Antibody recognition of a bacterial immunity protein: notes on a designed interface

An exposed tryptophan, sitting in a loop beside a run of glycines, gives this binding site its character. The target is immunity protein 27 of a bacterial polymorphic toxin system, a family whose members protect cells from toxins. The binder is an antibody Fv, a heavy and a light variable domain, and each chain is numbered sequentially from its first residue.

Target: MKLKSEETKLIGNWIFDNEKIITDPVSERINYLIKNYLIKIKTDESGWDILYQDIEDKRYWELIFSQSNLQGGGPPSLLSIDETIAKKKYNILNK

Starting binder, heavy then light: VH: EVQLVQSGAEVKKPGESLRISCKGSGYTFTRHEISWVRQMPGKGLEWMGRIDPSDSETNYSPSFQGHVTLSADKSISTAYLQWSSLKASDTAIYYCARIGQNLGQTLDSWGQGTLVTVSS VL: DIQMTQSPSSLSASVGDRVTITCRASQSVKSAVNWYQQKPGKAPKLLIYAALWLESGVPSRFSGRLSGTDFTLTISSLQPEDFATYYCQQSNYYPHTFGQGTKVEIK

Modelled complex:
């Protein structure tokens, strides 16, 4: 269940069942990681994008919904970002 | 176990000040934002605003901007909702709620509510 | 501000009925809609988060659905403990507005 050092992105996908959206295994893994493993650091100025940190390797991860062509902005994506980008986007100083 | 315990009921007159409290326990207080929600008698839920206890950053609903102040004392894991001058229309139940660590930015734990009665 | 228009405002139903409550956002809120249950004299309780996920400890008869800006809460077989008021809330943009509520009553 932990993130592997070679993983840099988890991209969820919607599964459609008679026009009903259901979640895929990657979206369920993203939900699990943010609830049980990752440490929430800050939300962005919009209040929707969220910065997390992996406590073991200190990498920053952001939760976004970037597939705007899909219903509900698409499924969740969890993306590793470098520290400089994280500090600027989420307005953190030495967190 | 996550708990939010609010201060007790208040009876006040218009023009008086008031600060009510919300003490969190069972979690790391500074890792979760606190929202305040008003419920007027017989009415629905109204989002008032939120505070990030780690740096005191706030956002207010326009309906409450300038009327209430949110604050937090992270050394005692406590958030506050404050009025400098109460109105009779402030009579309501006020809830604090924690923003959970999940996909929805949800209010996953709620205080028991504080009844504030403002009457002449 | 984003309006969350909930319908119906009240409904009467019997134990065992399938109940559907709809919430419409005035603009896109992605999937950032949460559902709460409130019983008289009690604080609200989270049921569904991010439109689709069931909160831990919530019975599987509760489910959520989204289609564009329309969101639904469904109770597949109503139980005596489900008679309550239900609220949707969007959390994509500040302020995190609630719907006006739907009171579910015994028929």
């Amino acid at each position: 269940m932990k993130l592997k050092s070679e993983e840099t992105k988890l991209i969820g996908n919607w599964i459609f069942d008679n026009e009903k959206i259901i979640t895929d295994p990657v979206s369920e893994r993203i939900n699990y990681l943010i609830k049980n493993y990752l440490i929430k650091i800050k939300t962005d100025e919009s209040g929707w994008d969220i910065l997390y940190q992996d406590i073991e390797d200190k990498r920053y991860w952001e939760l976004i919904f970037s597939q705007s062509n899909l219903q509900g902005g698409g499924p969740p994506s969890l993306l590793s970002i470098d520290e400089t980008i994280a500090k600027k986007k989420y307005n953190i100083l030495n967190k | 176990e996550v708990q939010l315990v609010q201060s007790g009921a208040e009876v006040k007159k218009p023009g008086e000040s008031l600060r009510i409290s919300c003490k969190g326990s069972g979690y790391t207080f500074t890792r979760h934002e606190i929202s305040w929600v008003r419920q007027m008698p017989g009415k629905g839920l109204e989002w008032m605003g939120r505070i990030d206890p780690s740096d005191s950053e706030t956002n207010y609903s326009p309906s409450f901007q300038g009327h209430v102040t949110l604050s937090a004392d992270k050394s005692i894991s406590t958030a506050y909702l404050q009025w400098s001058s109460l109105k009779a229309s402030d009579t309501a139940i006020y809830y604090c709620a924690r923003i959970g660590q999940n996909l929805g930015q949800t209010l996953d734990s709620w205080g028991q509510g504080t009844l504030v009665t403002v009457s002449s | 501000d984003i309006q969350m228009t909930q319908s119906p405002s009240s409904l009467s139903a019997s134990v065992g009925d399938r109940v559907t409550i709809t919430c419409r956002a005035s603009q896109s809120v992605k999937s950032a809609v949460n559902w709460y249950q409130q019983k008289p004299g009690k604080a609200p309780k989270l049921l569904i988060y991010a439109a689709l996920w069931l909160e831990s400890g919530v019975p599987s008869r509760f489910s959520g659905r989204l289609s564009g800006t329309d969101f639904t809460l469904t109770i597949s077989s109503l139980q005596p403990e489900d008679f309550a008021t239900y609220y949707c809330q969007q959390s994509n943009y500040y302020p995190h507005t609630f719907g006006q509520g739907t009171k579910v009553e015994i028929k």

The tryptophan is the target's Trp48. The light chain covers it, along with the neighbouring glycines 72 to 74 and a second tryptophan, Trp14. The heavy chain faces strands carrying Lys40 and Lys42, and its third loop places Leu103 against the target's Asn31, Ile34, Leu63 and Pro76. None of what follows has been tested at the bench: structures and outcomes alike are computed predictions. Each step starts from the running best, which is at first the starting binder.

Step 1. The mutations are heavy Arg31→Gln, heavy Gly104→Ala, light Ser31→Gln and light Tyr49→Trp. According to the prediction, they make the binder far worse at holding the target, and the running best stays. Before the change, heavy Arg31 packs against the target's Ile39, light Ser31 pairs backbone to backbone with Gly72, and light Tyr49 hydrogen-bonds to Asn31. Heavy Gly104 only grazes Trp48. The model cannot place the variant reliably, so there are no new contacts to read, and four simultaneous changes leave no single culprit.

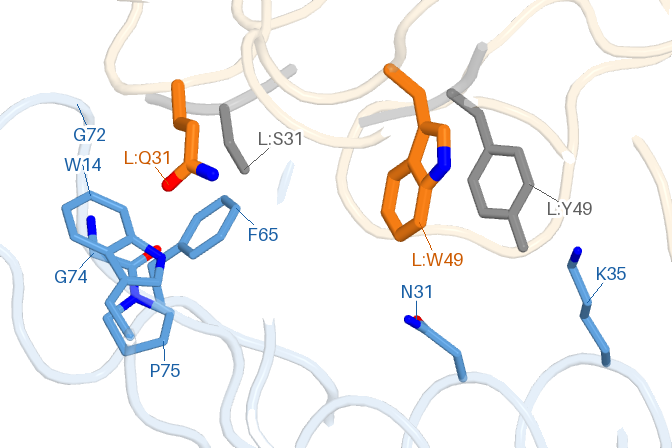
Light Ser31→Gln and light Tyr49→Trp, with the old side chains gray, the new ones orange and target residues including Trp14, Asn31 and Gly72 blue. Each close-up shows one of several predicted models, with close polar atoms joined by dashes; the text counts only contacts that most of the models share.

Step 2. The mutation is light Ser31→Asn. Its predicted effect on binding, judged against the running best, is neutral, so it is not carried forward. Asn31 keeps the backbone pairing with the target's Gly72 and still packs there, adding contact with Phe65. Elsewhere, heavy Asn102 loses its packing on Lys35 and light Trp53 loses Ser27. A likely reason for the small effect is that one modest polar side chain replaces another while the backbone pairing survives.

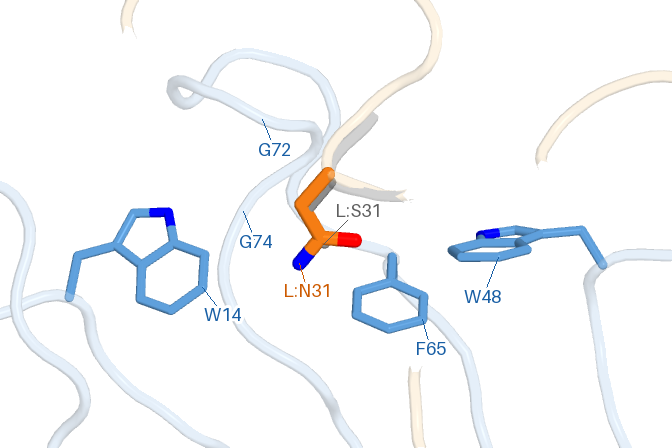
Light Ser31→Asn near the target's Trp14, Trp48, Phe65, Gly72 and Gly74.

Step 3. The mutation is heavy Gly100→Lys, in the third heavy loop. Relative to the running best, it is predicted to bind far worse, and it is set aside. Gly100 itself makes no steady contact with the target, and the variant has no dependable modelled pose. The contacts therefore cannot explain the result. Perhaps the loop does not tolerate a long, charged side chain where it had none.

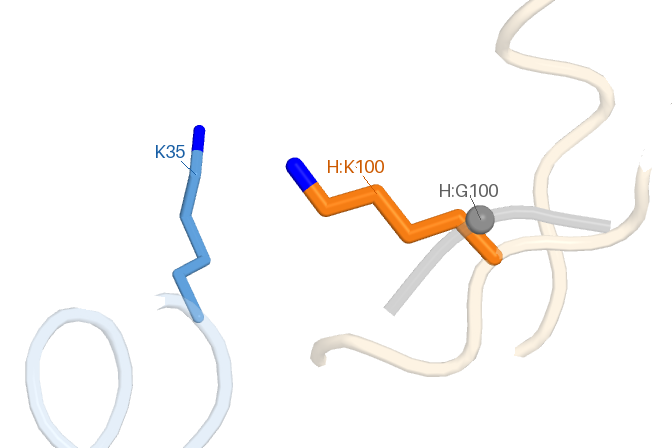
Heavy Gly100→Lys, laid onto the earlier design's pose, with the target's Lys35.

Step 4. The mutations are heavy Asp55→Trp, light Lys30→Trp, light Ala32→Ile and light Tyr49→Ser. The variant's modelled grip on the target is no tighter or looser than before, and the running best is unchanged. Heavy Asp55 gives up a salt bridge with Lys42; Trp55 instead packs on Lys42, Ile92 and Lys95 and hydrogen-bonds to the backbone of Ile41. Light Trp30 leaves Trp48 for Ser66 and Gln67, keeping Gly73, while Ile32 moves from Trp48 to Phe65. Ser49 touches nothing steadily, and heavy Asp52 loses its own salt bridge with Lys42. The new packing may roughly offset the lost charge pairs.

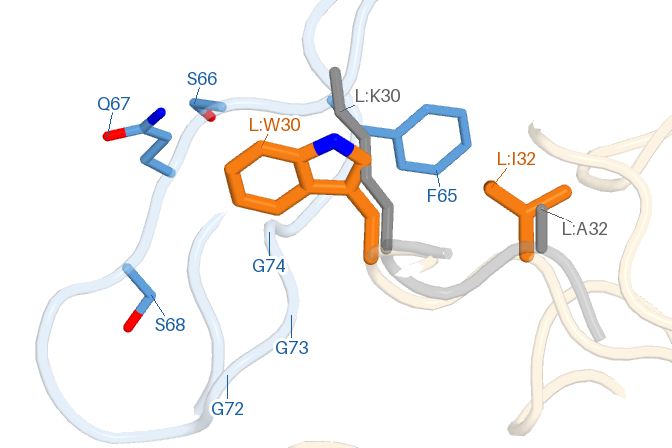
Light Lys30→Trp and light Ala32→Ile beside the target's Phe65, Ser66, Gln67 and Gly73.

Step 5. The mutations are light Ser31→Ala, light Tyr49→His, light Ser91→Arg and light Tyr94→Ala. According to the prediction, this set makes the binder far worse at holding the target, so it is dropped. Beforehand, Ser31 pairs with the target's Gly72, Tyr49 hydrogen-bonds to Asn31, Tyr94 packs on Gly47, and Ser91 merely brushes Gly47 and Trp48. No trustworthy pose emerges afterwards. Losing the aromatic ring at 94 may contribute, but the set does not isolate it.

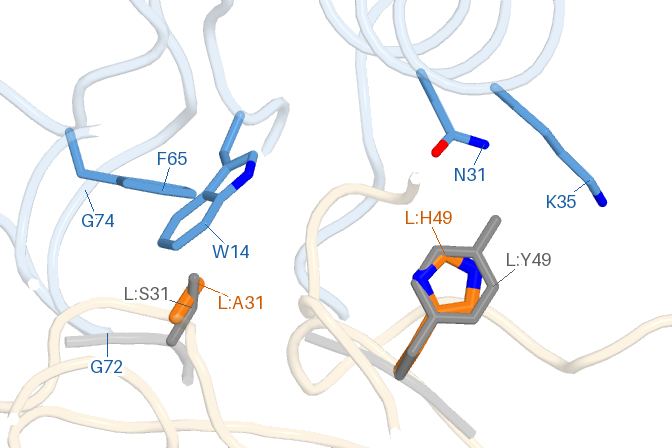
Light Ser31→Ala and light Tyr49→His near the target's Trp14, Asn31, Phe65 and Gly72.

Step 6. The mutations are heavy Glu57→Asp, light Trp53→Phe and light Tyr93→Ser. Their predicted effect, judged against the running best, is an improvement, and all three are carried forward. Asp57 keeps the salt bridge with the target's Lys42. Phe53 still packs on Trp14, Thr23, Glu28 and Asn31, though it gives up Ser27 and a hydrogen bond to Glu28. Ser93, like Tyr93, only grazes Ser46. Light Leu52 gains Ile22 and light Leu66 gains Gly72, while Ser31's backbone pairing and Asn92's packing on Trp48 disappear. The replacements at 57 and 53 preserve charge and aromaticity, which may explain why they are tolerated; the contacts do not show where the gain comes from.

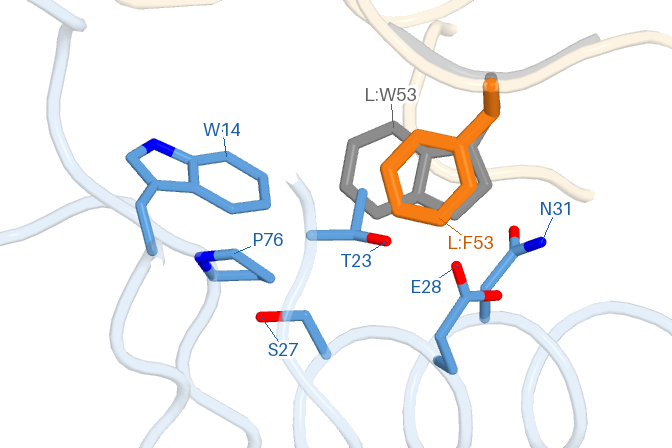
Light Trp53→Phe among the target's Trp14, Thr23, Ser27, Glu28 and Asn31.

Step 7. The mutation is light Asn92→Gly. Relative to the running best, it is predicted to bind better, and it is carried forward. Both residues lie lightly against the target's Ser46, Gly47 and Trp48, and nearby light Ala32 and Leu52 even lose packing on Trp48 and Ile21. The contact changes do not account for the gain. One possibility is that removing a polar side chain beside Trp48 helps.

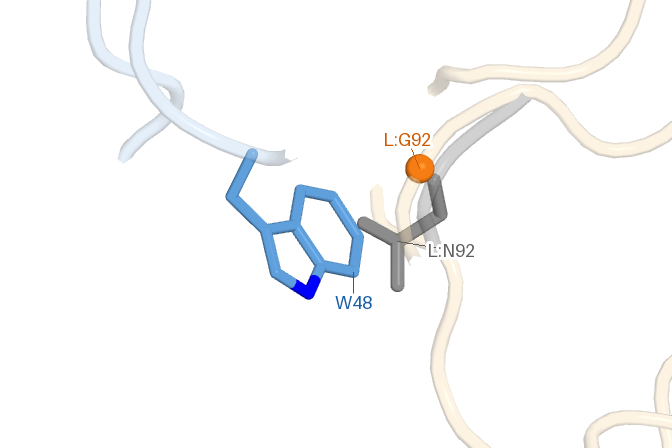
Light Asn92→Gly beside the target's Trp48.

Step 8. The mutation is light Tyr94→Phe. The variant's modelled grip is no tighter or looser than before, so the running best stays. Phe94 keeps the packing on the target's Ser46 and Gly47, adds Thr43, and pairs backbone to backbone with Ser46. Heavy Gln105 exchanges a hydrogen bond to the backbone of Gly47 for one to Lys40, and light Leu66 gains Gly73. The ring appears to do the main work here, with the hydroxyl dispensable.

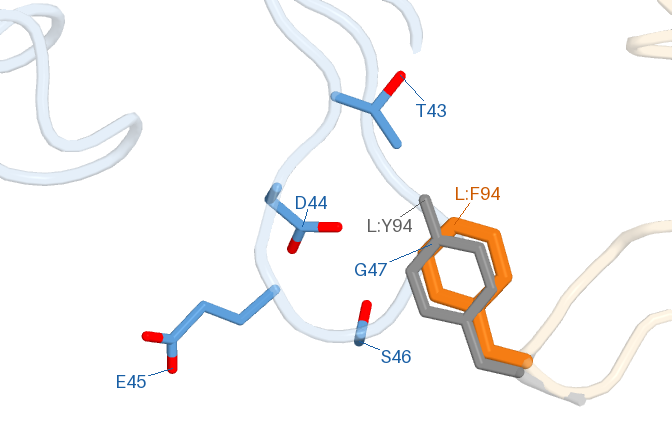
Light Tyr94→Phe near the target's Thr43, Asp44, Glu45, Ser46 and Gly47.

Step 9. The mutations are heavy Leu103→Ile, light Leu52→Phe and light Tyr94→Ser. According to the prediction, they make the binder far worse at holding the target, and they are rejected. Ile103 keeps the target's Asn31, Leu63 and Pro76 but loses Phe65. Phe52 keeps Trp14 but swaps Ile22 and Thr23 for Ile21. Ser94 has no steady contact where Tyr94 packed on Ser46 and Gly47, and heavy Gln105 loses its hydrogen bond to Gly47's backbone. A small polar serine is a poor stand-in for an aromatic ring, though the blame may be shared.

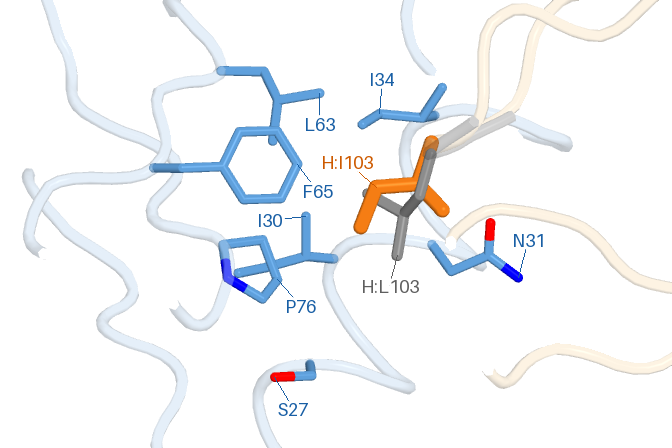
Heavy Leu103→Ile among the target's Asn31, Ile34, Leu63, Phe65 and Pro76.

Step 10. The mutations are heavy Gln105→Arg, light Val29→Ala, light Ala32→Val and light Tyr94→Phe. Their predicted effect on binding is an improvement over the running best, and the whole set is carried forward. Arg105 hydrogen-bonds to the backbone of both Gly47 and Trp48 on the target, where Gln105 reached only Gly47, and still packs on Ile50. Val32 now packs on Phe65; Ala29, like Val29, barely meets Trp48. Phe94 again adds Thr43 and the backbone pairing with Ser46. Heavy Glu33 gains packing on Lys40, and heavy Asp52 shifts its salt bridge from Lys42 to Lys40. Since Tyr94→Phe is neutral alone in step 8, the gain probably needs the other changes, with Arg105's extra hydrogen bond a plausible contributor.

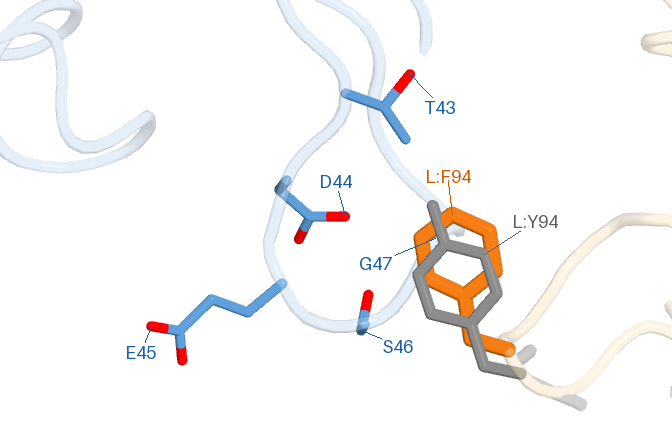
Light Tyr94→Phe near the target's Thr43, Asp44, Glu45, Ser46 and Gly47.

Step 11. The mutations are heavy Asn102→Leu, heavy Leu103→Tyr, light Lys30→Ile and light Phe53→Pro. Relative to the running best, the variant is predicted to bind far worse, and it is discarded. The whole binder shifts in the model. Leu102 trades the target's Lys35 for Asn31, Ile34 and Pro76, whereas Tyr103 abandons those three and Leu63 for Thr23 alone. Ile30 leaves Trp48 and Phe65 for Ser68 and Asn69, and Pro53 exchanges Thr23 and Asn31 for Ile21. Tyrosine may be too bulky and polar for leucine's place, but this set cannot prove it.

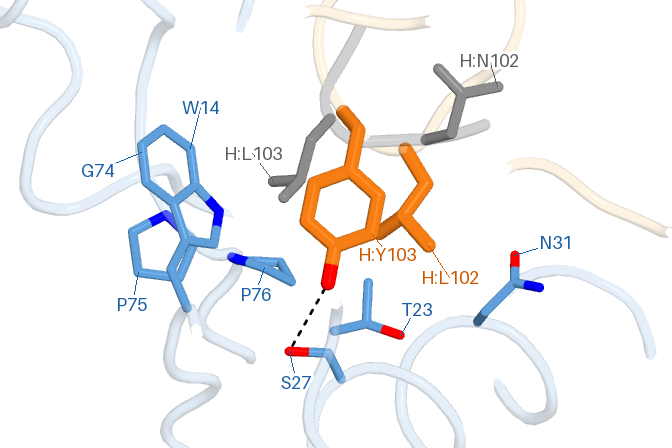
Heavy Leu103→Tyr and heavy Asn102→Leu, with the old binder laid onto the new pose, near the target's Thr23, Asn31 and Pro76.

Step 12. The mutation is light Ser31→Asp. The variant's predicted grip is no tighter or looser than before, so it is not adopted. Ser31 packs on the target's Trp14 and hydrogen-bonds to the backbone of Gly74. Asp31 keeps that hydrogen bond, adds one to Trp14 and packs on Gly74. Meanwhile light Lys30 loses its hydrogen bond to Phe65's backbone, which may help cancel the local gain.

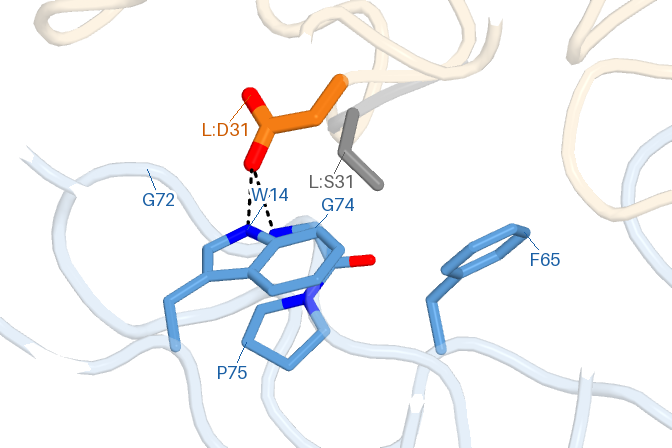
Light Ser31→Asp beside the target's Trp14, Phe65, Gly72, Gly74 and Pro75.

Step 13. The mutation is heavy Arg105→Trp. According to the prediction, it makes the binder worse at holding the target, and Arg105 stays. Trp105 retains packing on the target's Ile50 and adds Lys40, but the hydrogen bonds to the backbone of Gly47 and Trp48 are gone. Heavy Gln101 also loses its hydrogen bonds to the backbone of Ile34 and Leu38. Added aromatic surface apparently does not repay the lost polar contacts.

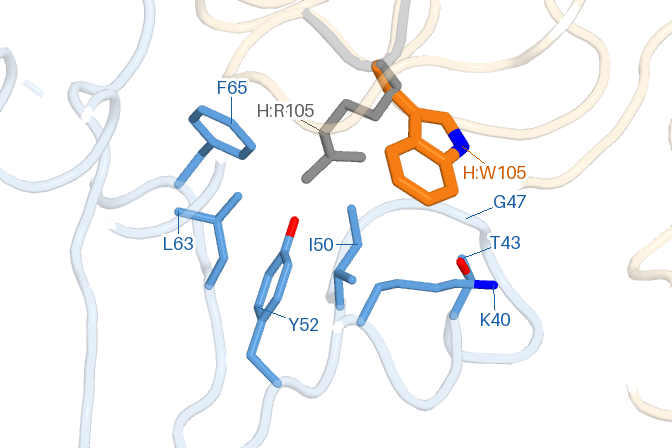
Heavy Arg105→Trp near the target's Lys40, Gly47, Ile50 and Tyr52.

Step 14. The mutation is light Lys30→Ala. Its predicted effect, judged against the running best, is neutral, and Lys30 is retained. Ala30 still packs on the target's Trp48 and Phe65 but cannot make the side-chain hydrogen bond to Phe65's backbone. Light Ser28 gains one to Gln67. The lysine's hydrogen bond therefore seems to contribute little overall.

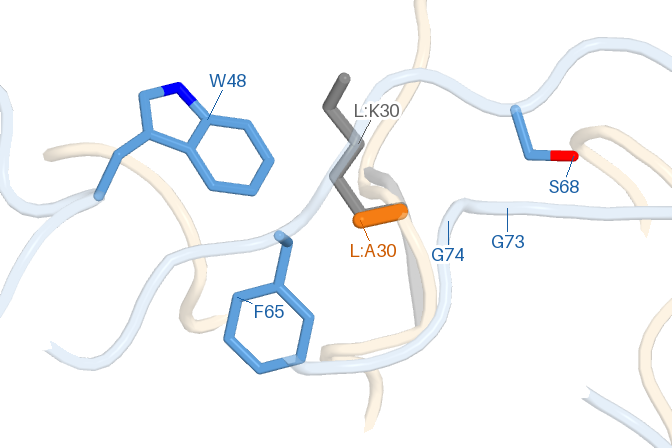
Light Lys30→Ala near the target's Trp48, Phe65, Ser68, Gly73 and Gly74.

Step 15. The mutations are light Lys30→Ala, light Val32→Pro and light Ser93→Arg. Relative to the running best, this variant is predicted to bind worse, and it goes no further. Pro32 still packs on the target's Phe65 and Arg93 on Trp48, but Ala30 now lacks steady contact. Light Ser31 loses both Trp14 and its hydrogen bond to Gly74's backbone. Because Lys30→Ala is neutral alone, suspicion falls on the other two or on the combination; proline's stiffness may disturb the loop.

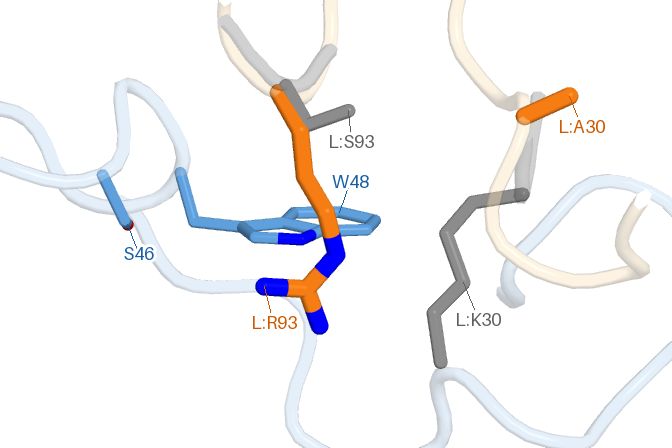
Light Lys30→Ala and light Ser93→Arg, with the old binder laid onto the new pose, near the target's Ser46 and Trp48.

Step 16. The mutations are heavy Arg31→Asn, light Ala29→Asn, light Lys30→Leu and light Ser31→Tyr. The variant's modelled grip on the target is looser than before, and the running best stands. Heavy Asn31 gives up Ile39 and barely reaches Lys40. Light Asn29 gains a hydrogen bond to Gln71's backbone, and Leu30 keeps Trp48 but loses Phe65. Tyr31 packs on Trp14, Phe65 and Pro76 yet loses the hydrogen bond to Gly74. The contacts are mixed and do not settle which change does the harm.

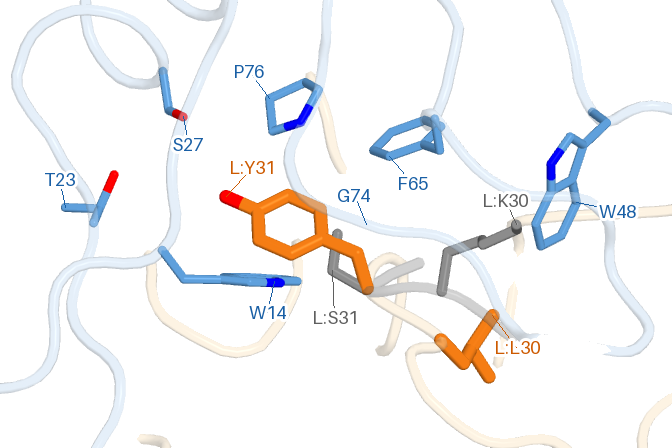
Light Ser31→Tyr and light Lys30→Leu near the target's Trp14, Trp48, Phe65, Gly74 and Pro76.

The overall best is the design carried forward from step 10, predicted to bind far better than the starting binder.

Final binder, heavy then light: VH: EVQLVQSGAEVKKPGESLRISCKGSGYTFTRHEISWVRQMPGKGLEWMGRIDPSDSDTNYSPSFQGHVTLSADKSISTAYLQWSSLKASDTAIYYCARIGQNLGRTLDSWGQGTLVTVSS VL: DIQMTQSPSSLSASVGDRVTITCRASQSAKSVVNWYQQKPGKAPKLLIYAALFLESGVPSRFSGRLSGTDFTLTISSLQPEDFATYYCQQSGSFPHTFGQGTKVEIK

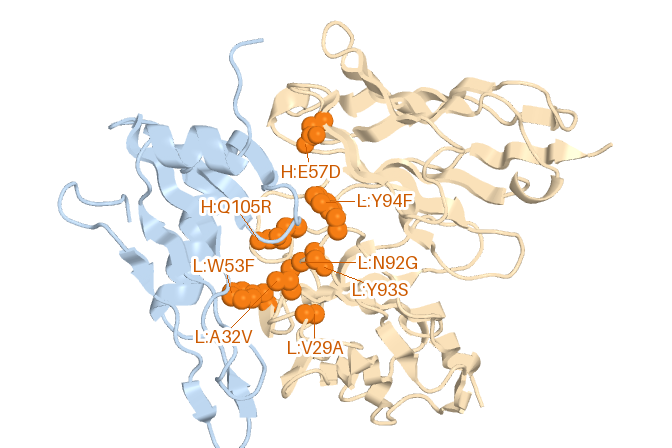
The whole final complex, target pale blue and binder pale orange, with side chains that differ from the start shown as orange spheres.

What does this target want from a binder? The predictions favor acidic heavy-chain residues facing Lys40 and Lys42: Glu33, Asp52, Asp55 and Asp57 fill that role in the final model. It is not absolute, since Trp55 is tolerated within a neutral set. Heavy 103 favors leucine against the hydrophobic patch; isoleucine and tyrosine appear only in sets that fare far worse, so the evidence is suggestive. Heavy 105 favors arginine, which reaches the backbone of Gly47 and Trp48, and tryptophan alone is worse there.

On the light chain, position 94 favors an aromatic ring, with or without the hydroxyl; alanine and serine occur only in sets that fail badly. Position 53 accepts phenylalanine, position 92 favors glycine beside Trp48, and position 31 accepts serine, asparagine or aspartate. Position 30 is forgiving, since alanine alone is neutral. The predictions advise against lysine at heavy 100, and urge caution with proline at light 32 or 53, where it appears only in losing combinations.